The surface this binder covers lies mostly near the C-terminus of its target, a bacterial CarD family transcriptional regulator. It consists of a glutamate-rich helix, neighbouring helices and loops, and the tail that follows. The binder is a nanobody of 112 residues.

Target sequence: MYMFGIGDLAVYPGYGVGKIVDIETKEICGSMTEFLAIELIENGSKLFVPKAAAKSKGLRPIIGEDEVENILTVLQTERTAKEKKLDTQTWNRRHREYMEKIKTGSVIEIAQVMRDLYILQGEKELSSGEKNMLDQAKGLLVREVSIATNTDESEVEEEIRSVFISPSAEMPEAQI

Starting binder: EVQLVESGGGLVQAGGSLRLSCVASGITSSSKKMAWYRQPPGNERDWVATIGKLTTKYADSVKGRFTVSRDNAKNTLYLQMNSLEPEDTATYYCWDADAKIWGQGTLVTVSS

Here is the predicted structure of the unmutated complex.
């Protein structure tokens, strides 16, 4: 059911949300091949993906309401013992595991990366590498959820972060 | 001028259920974050549940028993309380995080 046309939004694994800005035809090995020209929303970079390979490369439409609910469920679900064990590994190992998840393009796996790092942030100051990884995962997930729910990115980010804030931090501020 | 009015409190036996309502007046339907708090007799106000535009969140003591929801068409926040315990006895308050206002509270008494 993925029929991408000019003007459509799409998600490319590891790169995030982009807009189909053109469909270009090129001759490759004697065959005329159509390419989707995708402009990434984050930075304006263009990617060219063979139209015939788009689905197998993981190109997909923006997630729907059901998948947003699944993401929020993952963020609020207590981690298994196996999932918690990754926290004790070296940064090099953790970084590799997190990058593998991000490269799948799976919003559920990206949410797991965010969950790990937000939980850790509540326990200690994140290293610069950990902060950078959180920012990367956050940029991918928050932007897509923002578009899917028609909600400002800052509001999406704040709601997600609040899942991991202690109950005492939710006490109301004094009014002036 | 936003005002919050809670209702639905009362006396209920342990194991019973109540549904609290919080009606907001003078506000557009765009309130983003609202919450329920409760104040047991002689104690400090404790957080119970929060509902945002995207998420819901519950205190550990009420997970699985309480459900927060809202009806934007009626500007009403709900708290469905099931399997009530005497420890749930408290005055329940509605909080609008955007307007930064409290409701006046509704008393819930759970008898054994």
């Amino acid at each position: 059911m993925y029929m991408f046309g000019i003007g459509d939004l799409a998600v490319y694994p590891g790169y995030g949300v982009g807009k189909i800005v053109d469909i270009e035809t090129k001759e490759i090995c004697g065959s005329m091949t159509e390419f989707l020209a995708i402009e990434l929303i984050e930075n304006g970079s263009k990617l060219f993906v063979p139209k015939a390979a788009a689905k197998s490369k993981g190109l997909r439409p923006i997630i729907g309401e059901d998948e947003v609910e699944n993401i929020l469920t993952v963020l609020q679900t207590e981690r298994t013992a196996k999932e918690k064990k990754l926290d004790t590994q070296t940064w090099n190992r953790r970084h590799r595991e997190y990058m593998e998840k991000i490269k799948t393009g799976s919003v559920i796996e990206i949410a797991q990366v965010m969950r790990d790092l937000y939980i850790l942030q509540g326990e200690k100051e994140l290293s610069s590498g950990e902060k950078n990884m959180l920012d990367q995962a956050k940029g991918l997930l928050v932007r897509e959820v923002s578009i899917a729910t028609n909600t400002d990115e800052s509001e999406v980010e704040e709601e997600i972060r609040s899942v991991f804030i202690s109950p005492s931090a939710e006490m109301p501020e004094a009014q002036i | 001028e936003v005002q919050l009015v809670e209702s639905g409190g009362g006396l209920v036996q342990a194991g019973g259920s109540l549904r609290l309502s919080c009606v907001a007046s003078g506000i557009t339907s765009s309130s983003k974050k609202m919450a329920w708090y409760r104040q047991p007799p002689g104690n400090e106000r404790d957080w119970v549940a929060t509902i945002g535009k995207l998420t819901t969140k519950y205190a550990d003591s009420v997970k699985g028993r309480f459900t927060v929801s809202r009806d934007n068409a009626k500007n009403t926040l709900y708290l469905q309380m099931n399997s009530l315990e005497p420890e749930d006895t408290a005055t329940y308050y509605c909080w609008d995080a955007d307007a930064k206002i409290w409701g006046q509270g509704t008393l819930v008494t759970v008898s054994s």

Every structure and binding outcome here is computed, and none is measured. Numbering runs sequentially along each chain and follows no antibody scheme. All mutations are in the binder, and each design is made from and compared with the parent, the best design so far.

At the start, the binder's CDR2 lies against target Glu159, and its CDR1 reaches Glu155. Framework residues Tyr37, Trp47 and Trp102 join CDR3 in covering the target's tail from Pro167 to Pro172.

## Design 1: positions 32 and 100

Together, Lys32→Asp and Lys100→Asn probably leave the binder holding the target less tightly. In the parent, Lys32 of CDR1 forms a salt bridge with target Glu155, while Lys100 of CDR3 has no lasting contact. The mutant yields no reliable pose, so its contacts are unknown. Placing one carboxylate beside another is a plausible cause, though the mutations are not tested separately.

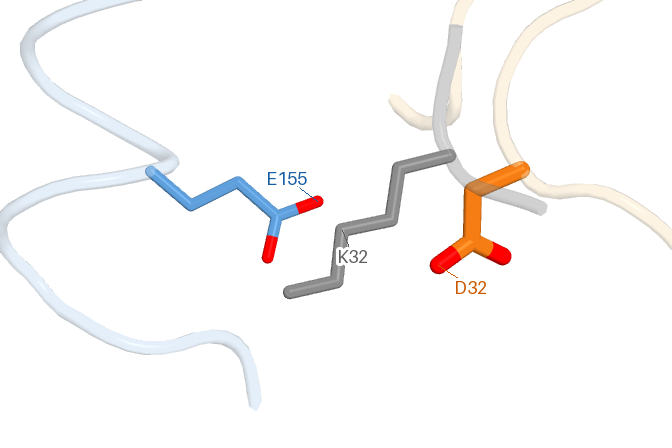
Lys32→Asp beside target Glu155, with the old side chain in gray, the new one in orange and the target's residues in blue. Dashes in these pictures mark polar contacts in a single prediction; the text counts only contacts that most of the models share.

## Design 2: positions 57 and 95

Relative to the parent, Lys57→Gln with Trp95→Leu is predicted to make a better binder. Lys57 in CDR2 had a salt bridge to target Glu170 and hydrogen bonds to the backbone of Ser162 and Ile165. Gln57 only grazes the target's Gln76, Ser162 and Val163.

In CDR3, Leu95 rests on target Pro172 as the tryptophan did. Binder Lys100 now reaches that proline too, and Trp102 adds packing on target Met171 and a hydrogen bond to the Pro172 backbone. The smaller leucine may let the tail settle closer, but the credit belongs to the pair. This design becomes the parent.

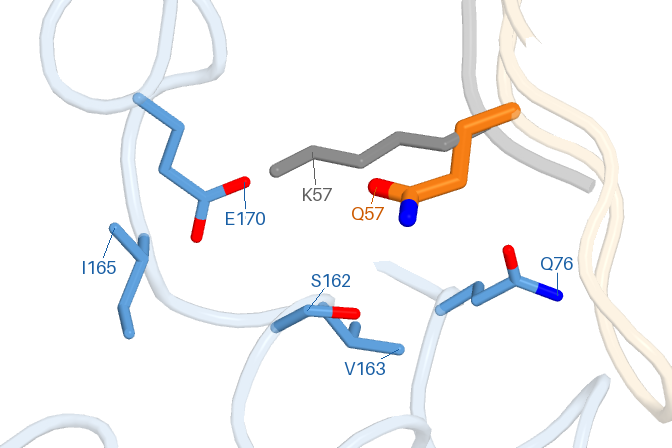
Lys57→Gln with target Gln76, Ser162, Val163, Ile165 and Glu170.

## Design 3: position 101

Against the target, the Ile101→Asn variant is predicted to perform on par with the parent. Both side chains merely brush target Gln175, so this CDR3 position seems too peripheral for polarity to matter. The parent stays.

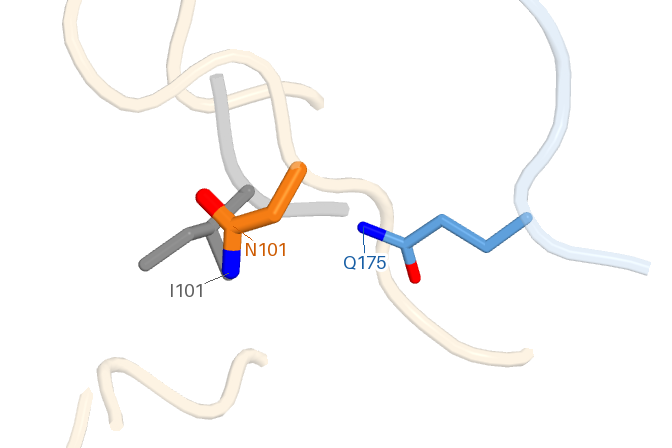
Ile101→Asn near target Gln175.

## Design 4: position 52

For Gly52→Met, the predicted outcome is a gain of affinity. Glycine at this CDR2 position hardly meets target Glu159, whereas methionine lies against both Glu159 and Ser162. A flexible, nonpolar side chain presumably fills empty space here, since even glutamate offers methylene groups to pack against. Binder Tyr37 also gains a hydrogen bond to the backbone of target Pro167, while Leu54 loses touch with target Val156. Met52 is carried forward.

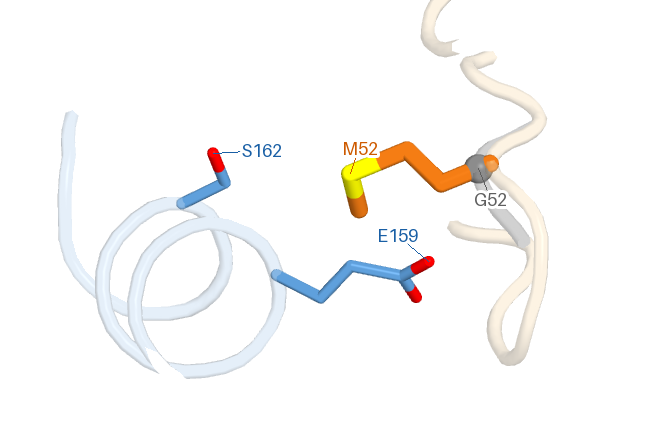
Gly52→Met with target Glu159 and Ser162.

## Design 5: positions 52, 55 and 95

Met52→Val, Thr55→Val and Leu95→Ile probably loosen the binder's grip on the target. The shorter Val52 keeps target Glu159 but no longer reaches Ser162. Val55 resembles threonine in shape but lacks its hydroxyl, so the side-chain hydrogen bond to Glu159 disappears, and its packing shifts from target Leu72 to Glu159 and Val163. Ile95 still sits on target Pro172. Either CDR2 change could explain the loss, and the parent is retained.

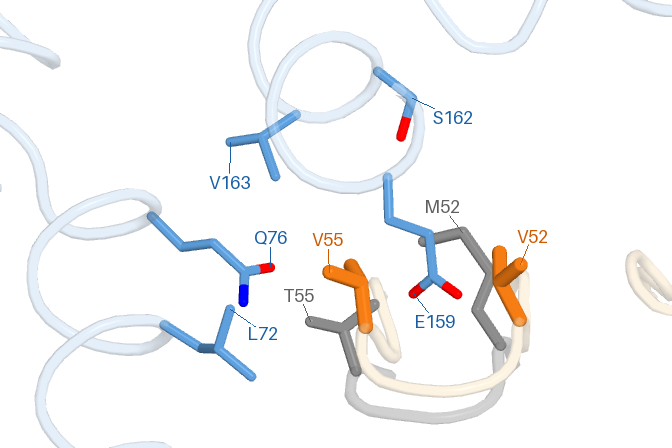
Thr55→Val and Met52→Val with target Leu72, Gln76, Glu159, Ser162 and Val163.

## Design 6: position 52

Compared with the parent, Met52→Arg is expected to make a poorer binder. Arginine still packs on target Glu159, swaps packing on Ser162 for a hydrogen bond, and adds a salt bridge to Glu170. These contacts look favourable and do not explain the result. One possibility is that stripping water from the charged group costs more than the new bonds return. Met52 stays.

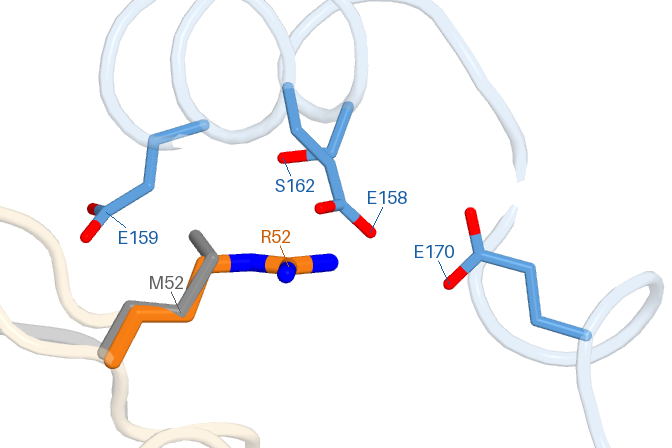
Met52→Arg with target Glu158, Glu159, Ser162 and Glu170.

## Design 7: positions 52 and 57

The variant carrying Met52→Asn and Gln57→Asn performs far worse than the parent in the prediction. In the parent, Met52 covers target Glu159 and Ser162, and Gln57 leans on Val163. Both replacements are shorter and might fall short of these partners, but there is no dependable pose to check. Neither is kept.

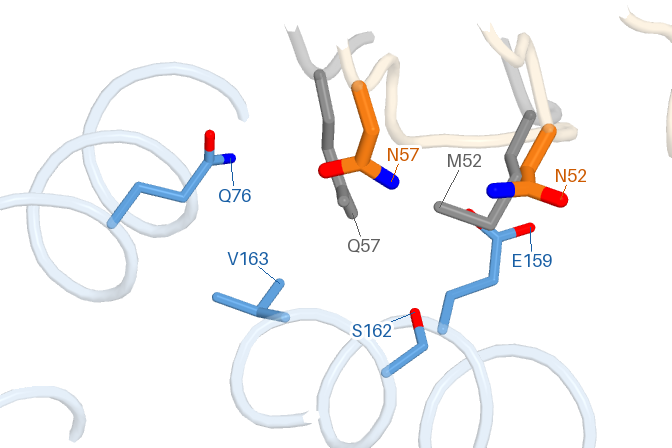
Gln57→Asn and Met52→Asn with target Gln76, Glu159, Ser162 and Val163.

## Design 8: position 101

For Ile101→Thr, the prediction is essentially no change in affinity. The faint contact with target Gln175 disappears at no apparent cost, which again suggests a tolerant position at the edge of the site. The parent is unchanged.

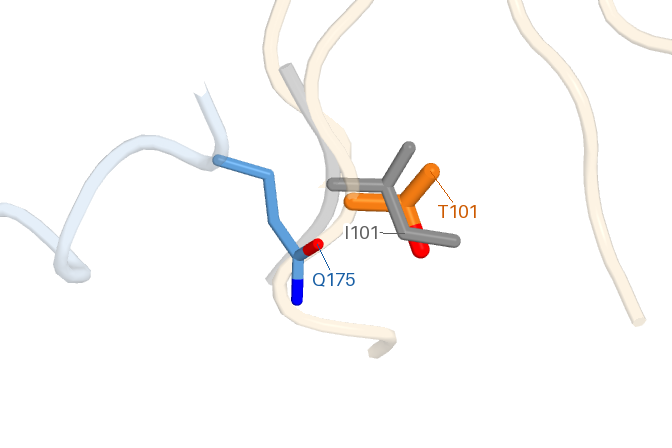
Ile101→Thr near target Gln175.

## Design 9: positions 52, 53 and 95

Met52→Asn, Lys53→Gln and Leu95→Trp probably leave the binder holding the target much less tightly. In the parent, Lys53 of CDR2 hydrogen-bonds to target Thr151 and the Asn150 backbone, Met52 lies on Glu159 and Ser162, and Leu95 covers Pro172. No trustworthy pose emerges for the mutant. Asn52 is a suspect because it also appears in design 7, but it is never tested alone. The parent stands.

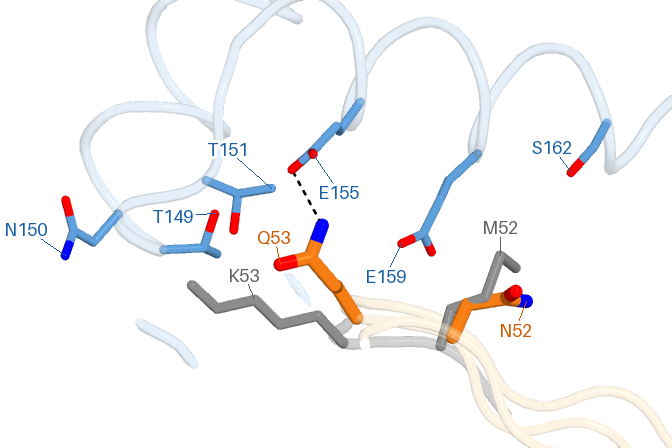
Lys53→Gln and Met52→Asn with target Thr149, Asn150, Thr151, Glu155, Glu159 and Ser162.

## Design 10: positions 54, 55 and 100

Relative to the parent, Leu54→Val, Thr55→Asn and Lys100→Asn give a poorer predicted binder. Val54 keeps the leucine's partners, target Thr149 and Glu159, and adds Thr151. Asn100 still meets target Pro172. Asn55 gains a hydrogen bond to target Gln76 but loses the side-chain bond to Glu159, as Val55 did.

Elsewhere, binder Lys53 gains a salt bridge to target Glu155 but releases Asn150, while Met52 and Tyr37 lose their contacts with target Ser162 and Pro167, respectively. The cost may be spread over several small shifts. The parent remains.

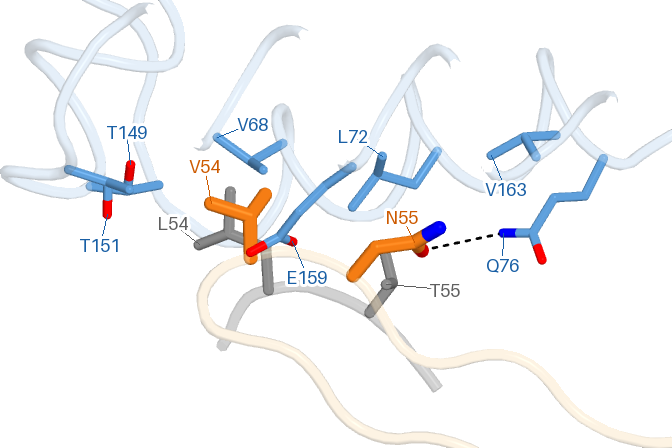
Leu54→Val and Thr55→Asn with target Val68, Leu72, Gln76, Thr149, Thr151, Glu159 and Val163.

## Design 11: positions 55, 97 and 101

Against the target, the variant with Thr55→Gln, Ala97→Ser and Ile101→Thr is predicted to outperform the parent. Gln55 preserves the threonine's packing on target Leu72 and its bonds to Glu159, then adds hydrogen bonds to Gln76 and the Glu159 backbone. One methylene longer than asparagine, it can apparently bridge both target helices. Binder Lys33 also forms a salt bridge with target Glu158, although this brings it near the like charge of Arg161.

Position 97 in CDR3 has no stable contact before or after, and Thr101 alone was neutral. Gln55 is therefore the likeliest contributor, though it is not isolated. All three mutations pass into the new parent.

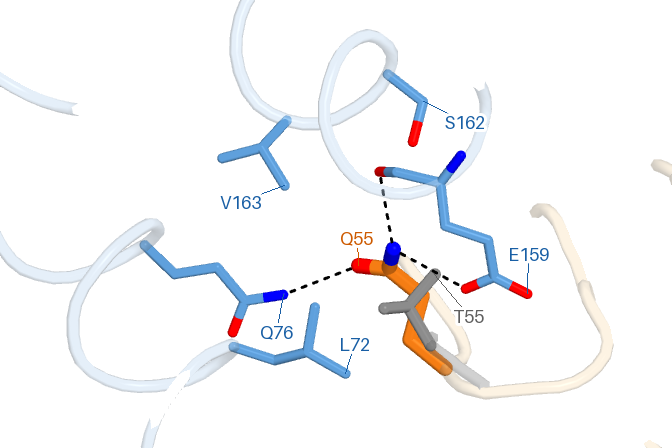
Thr55→Gln with target Leu72, Gln76, Glu159, Ser162 and Val163.

## Design 12: positions 53 and 55

For Lys53→Phe with Gln55→Gly, the predicted outcome is a large loss of affinity. Phe53 spreads its packing to target Val145, Val156 and Glu159 but cannot make the lysine's hydrogen bonds to Asn150 and Thr151. Gly55 loses every bond to target Glu159 and Gln76 and only skims Leu72. Binder Lys33 switches from target Glu158 to Glu170, suggesting a shifted pose. The added packing seems unable to replace the polar network, and the parent is kept.

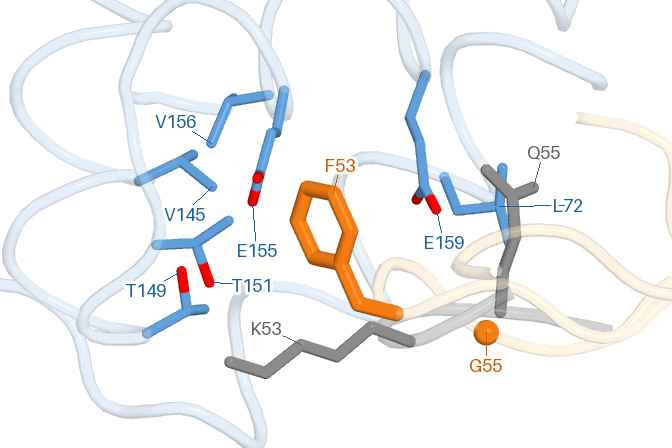
Lys53→Phe and Gln55→Gly with target Leu72, Val145, Thr149, Thr151, Glu155, Val156 and Glu159.

## Design 13: positions 32, 55 and 95

Lys32→Pro, Gln55→Asn and Leu95→Trp probably weaken binding greatly. Pro32 still touches target Glu155 but gives up the lysine's salt bridges to it and to Asp152. Asn55 retains target Leu72 and Gln76, yet its side chain no longer bonds to Glu159. Trp95 stays on target Pro172, while binder Tyr37 loses its bond to target Pro167. Any of the three could contribute, and none is carried forward.

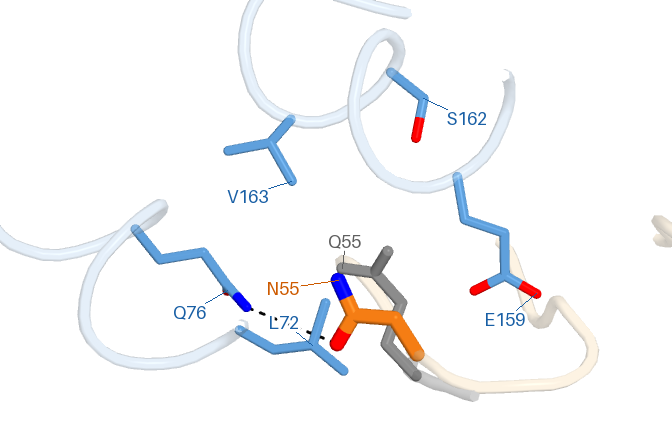
Gln55→Asn with target Leu72, Gln76, Glu159, Ser162 and Val163.

## Design 14: positions 32 and 33

Set against the parent, Lys32→Tyr with Lys33→Gly is expected to make a poorer binder. The two lysines had salt bridges to target Asp152, Glu155 and Glu158. Now Tyr32 simply rests on Glu158, and Gly33 makes no persistent contact. Relief from the repulsion of target Arg161 apparently does not compensate, which suggests that this acidic patch suits a positively charged CDR1. Both lysines stay.

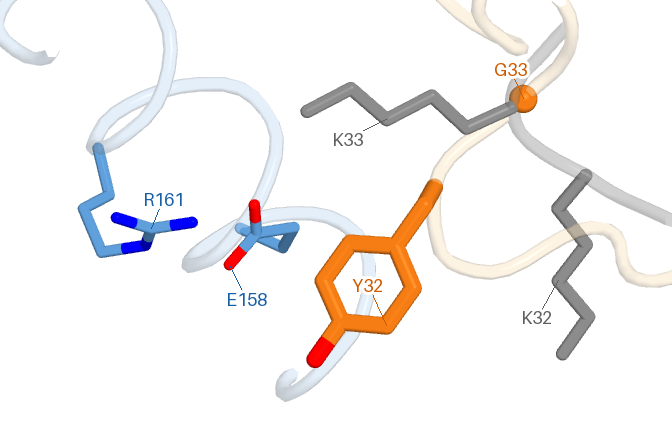
Lys32→Tyr and Lys33→Gly with target Glu158 and Arg161, the old binder laid onto the new pose.

## Design 15: positions 54 and 55

In the prediction, the variant with Leu54→Val and Gln55→Gly performs far worse than the parent. Val54 keeps target Glu159 but moves from Thr149 to Leu72, Val145 and Val156. Gly55 again forfeits the bonds to target Glu159 and Gln76, and binder Lys33 again swings to target Glu170. The resemblance to design 12 points to the shared glycine, although each design has a second mutation. The parent holds.

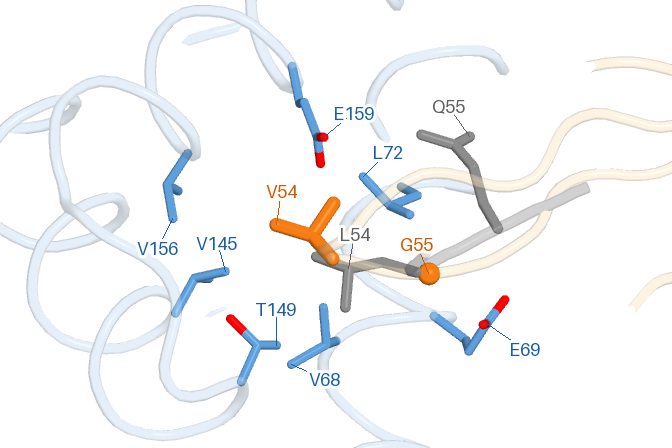
Leu54→Val and Gln55→Gly with target Val68, Glu69, Leu72, Val145, Thr149, Val156 and Glu159.

## The best design and what the predictions favor

Design 11 is the best overall. It carries Gly52→Met, Thr55→Gln, Lys57→Gln, Trp95→Leu, Ala97→Ser and Ile101→Thr. It is predicted to bind far better than the starting binder, with moderate confidence in the modelled interface.

Final binder: EVQLVESGGGLVQAGGSLRLSCVASGITSSSKKMAWYRQPPGNERDWVATIMKLQTQYADSVKGRFTVSRDNAKNTLYLQMNSLEPEDTATYYCLDSDAKTWGQGTLVTVSS

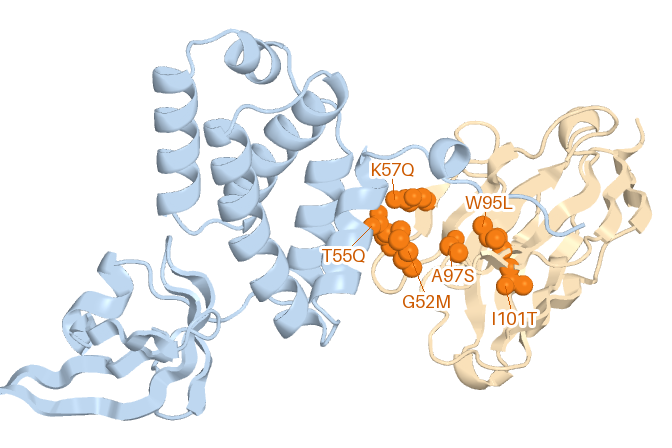
The whole final complex, with the target in pale blue, the binder in pale orange and the side chains that differ from the start as orange spheres.

The predictions favor a CDR2 built around target Glu159, which binder residues 52 to 55 all contact. Position 52 suits a long, flexible, uncharged side chain such as methionine. Position 55 suits a polar side chain that bonds to Glu159, with glutamine also reaching target Gln76. Binder Lys53 ties down the target's Asn150–Thr151 loop, Leu54 packs on target Thr149, and Gln57 bonds to target Ser162.

On one flank, the predictions favor lysines at binder positions 32 and 33, facing target Asp152, Glu155 and Glu158. On the other, they favor nonpolar cover for the target's Pro167, Met171 and Pro172, supplied by binder Tyr37, Trp47, Leu95 and Trp102. Position 101 tolerates both substitutions tried.

They disfavor arginine at 52. With less certainty, since these mutations come in combinations, they also disfavor short side chains at 52, glycine, valine or asparagine at 55, tryptophan at 95, and removal of the lysines at 32, 33 and 53.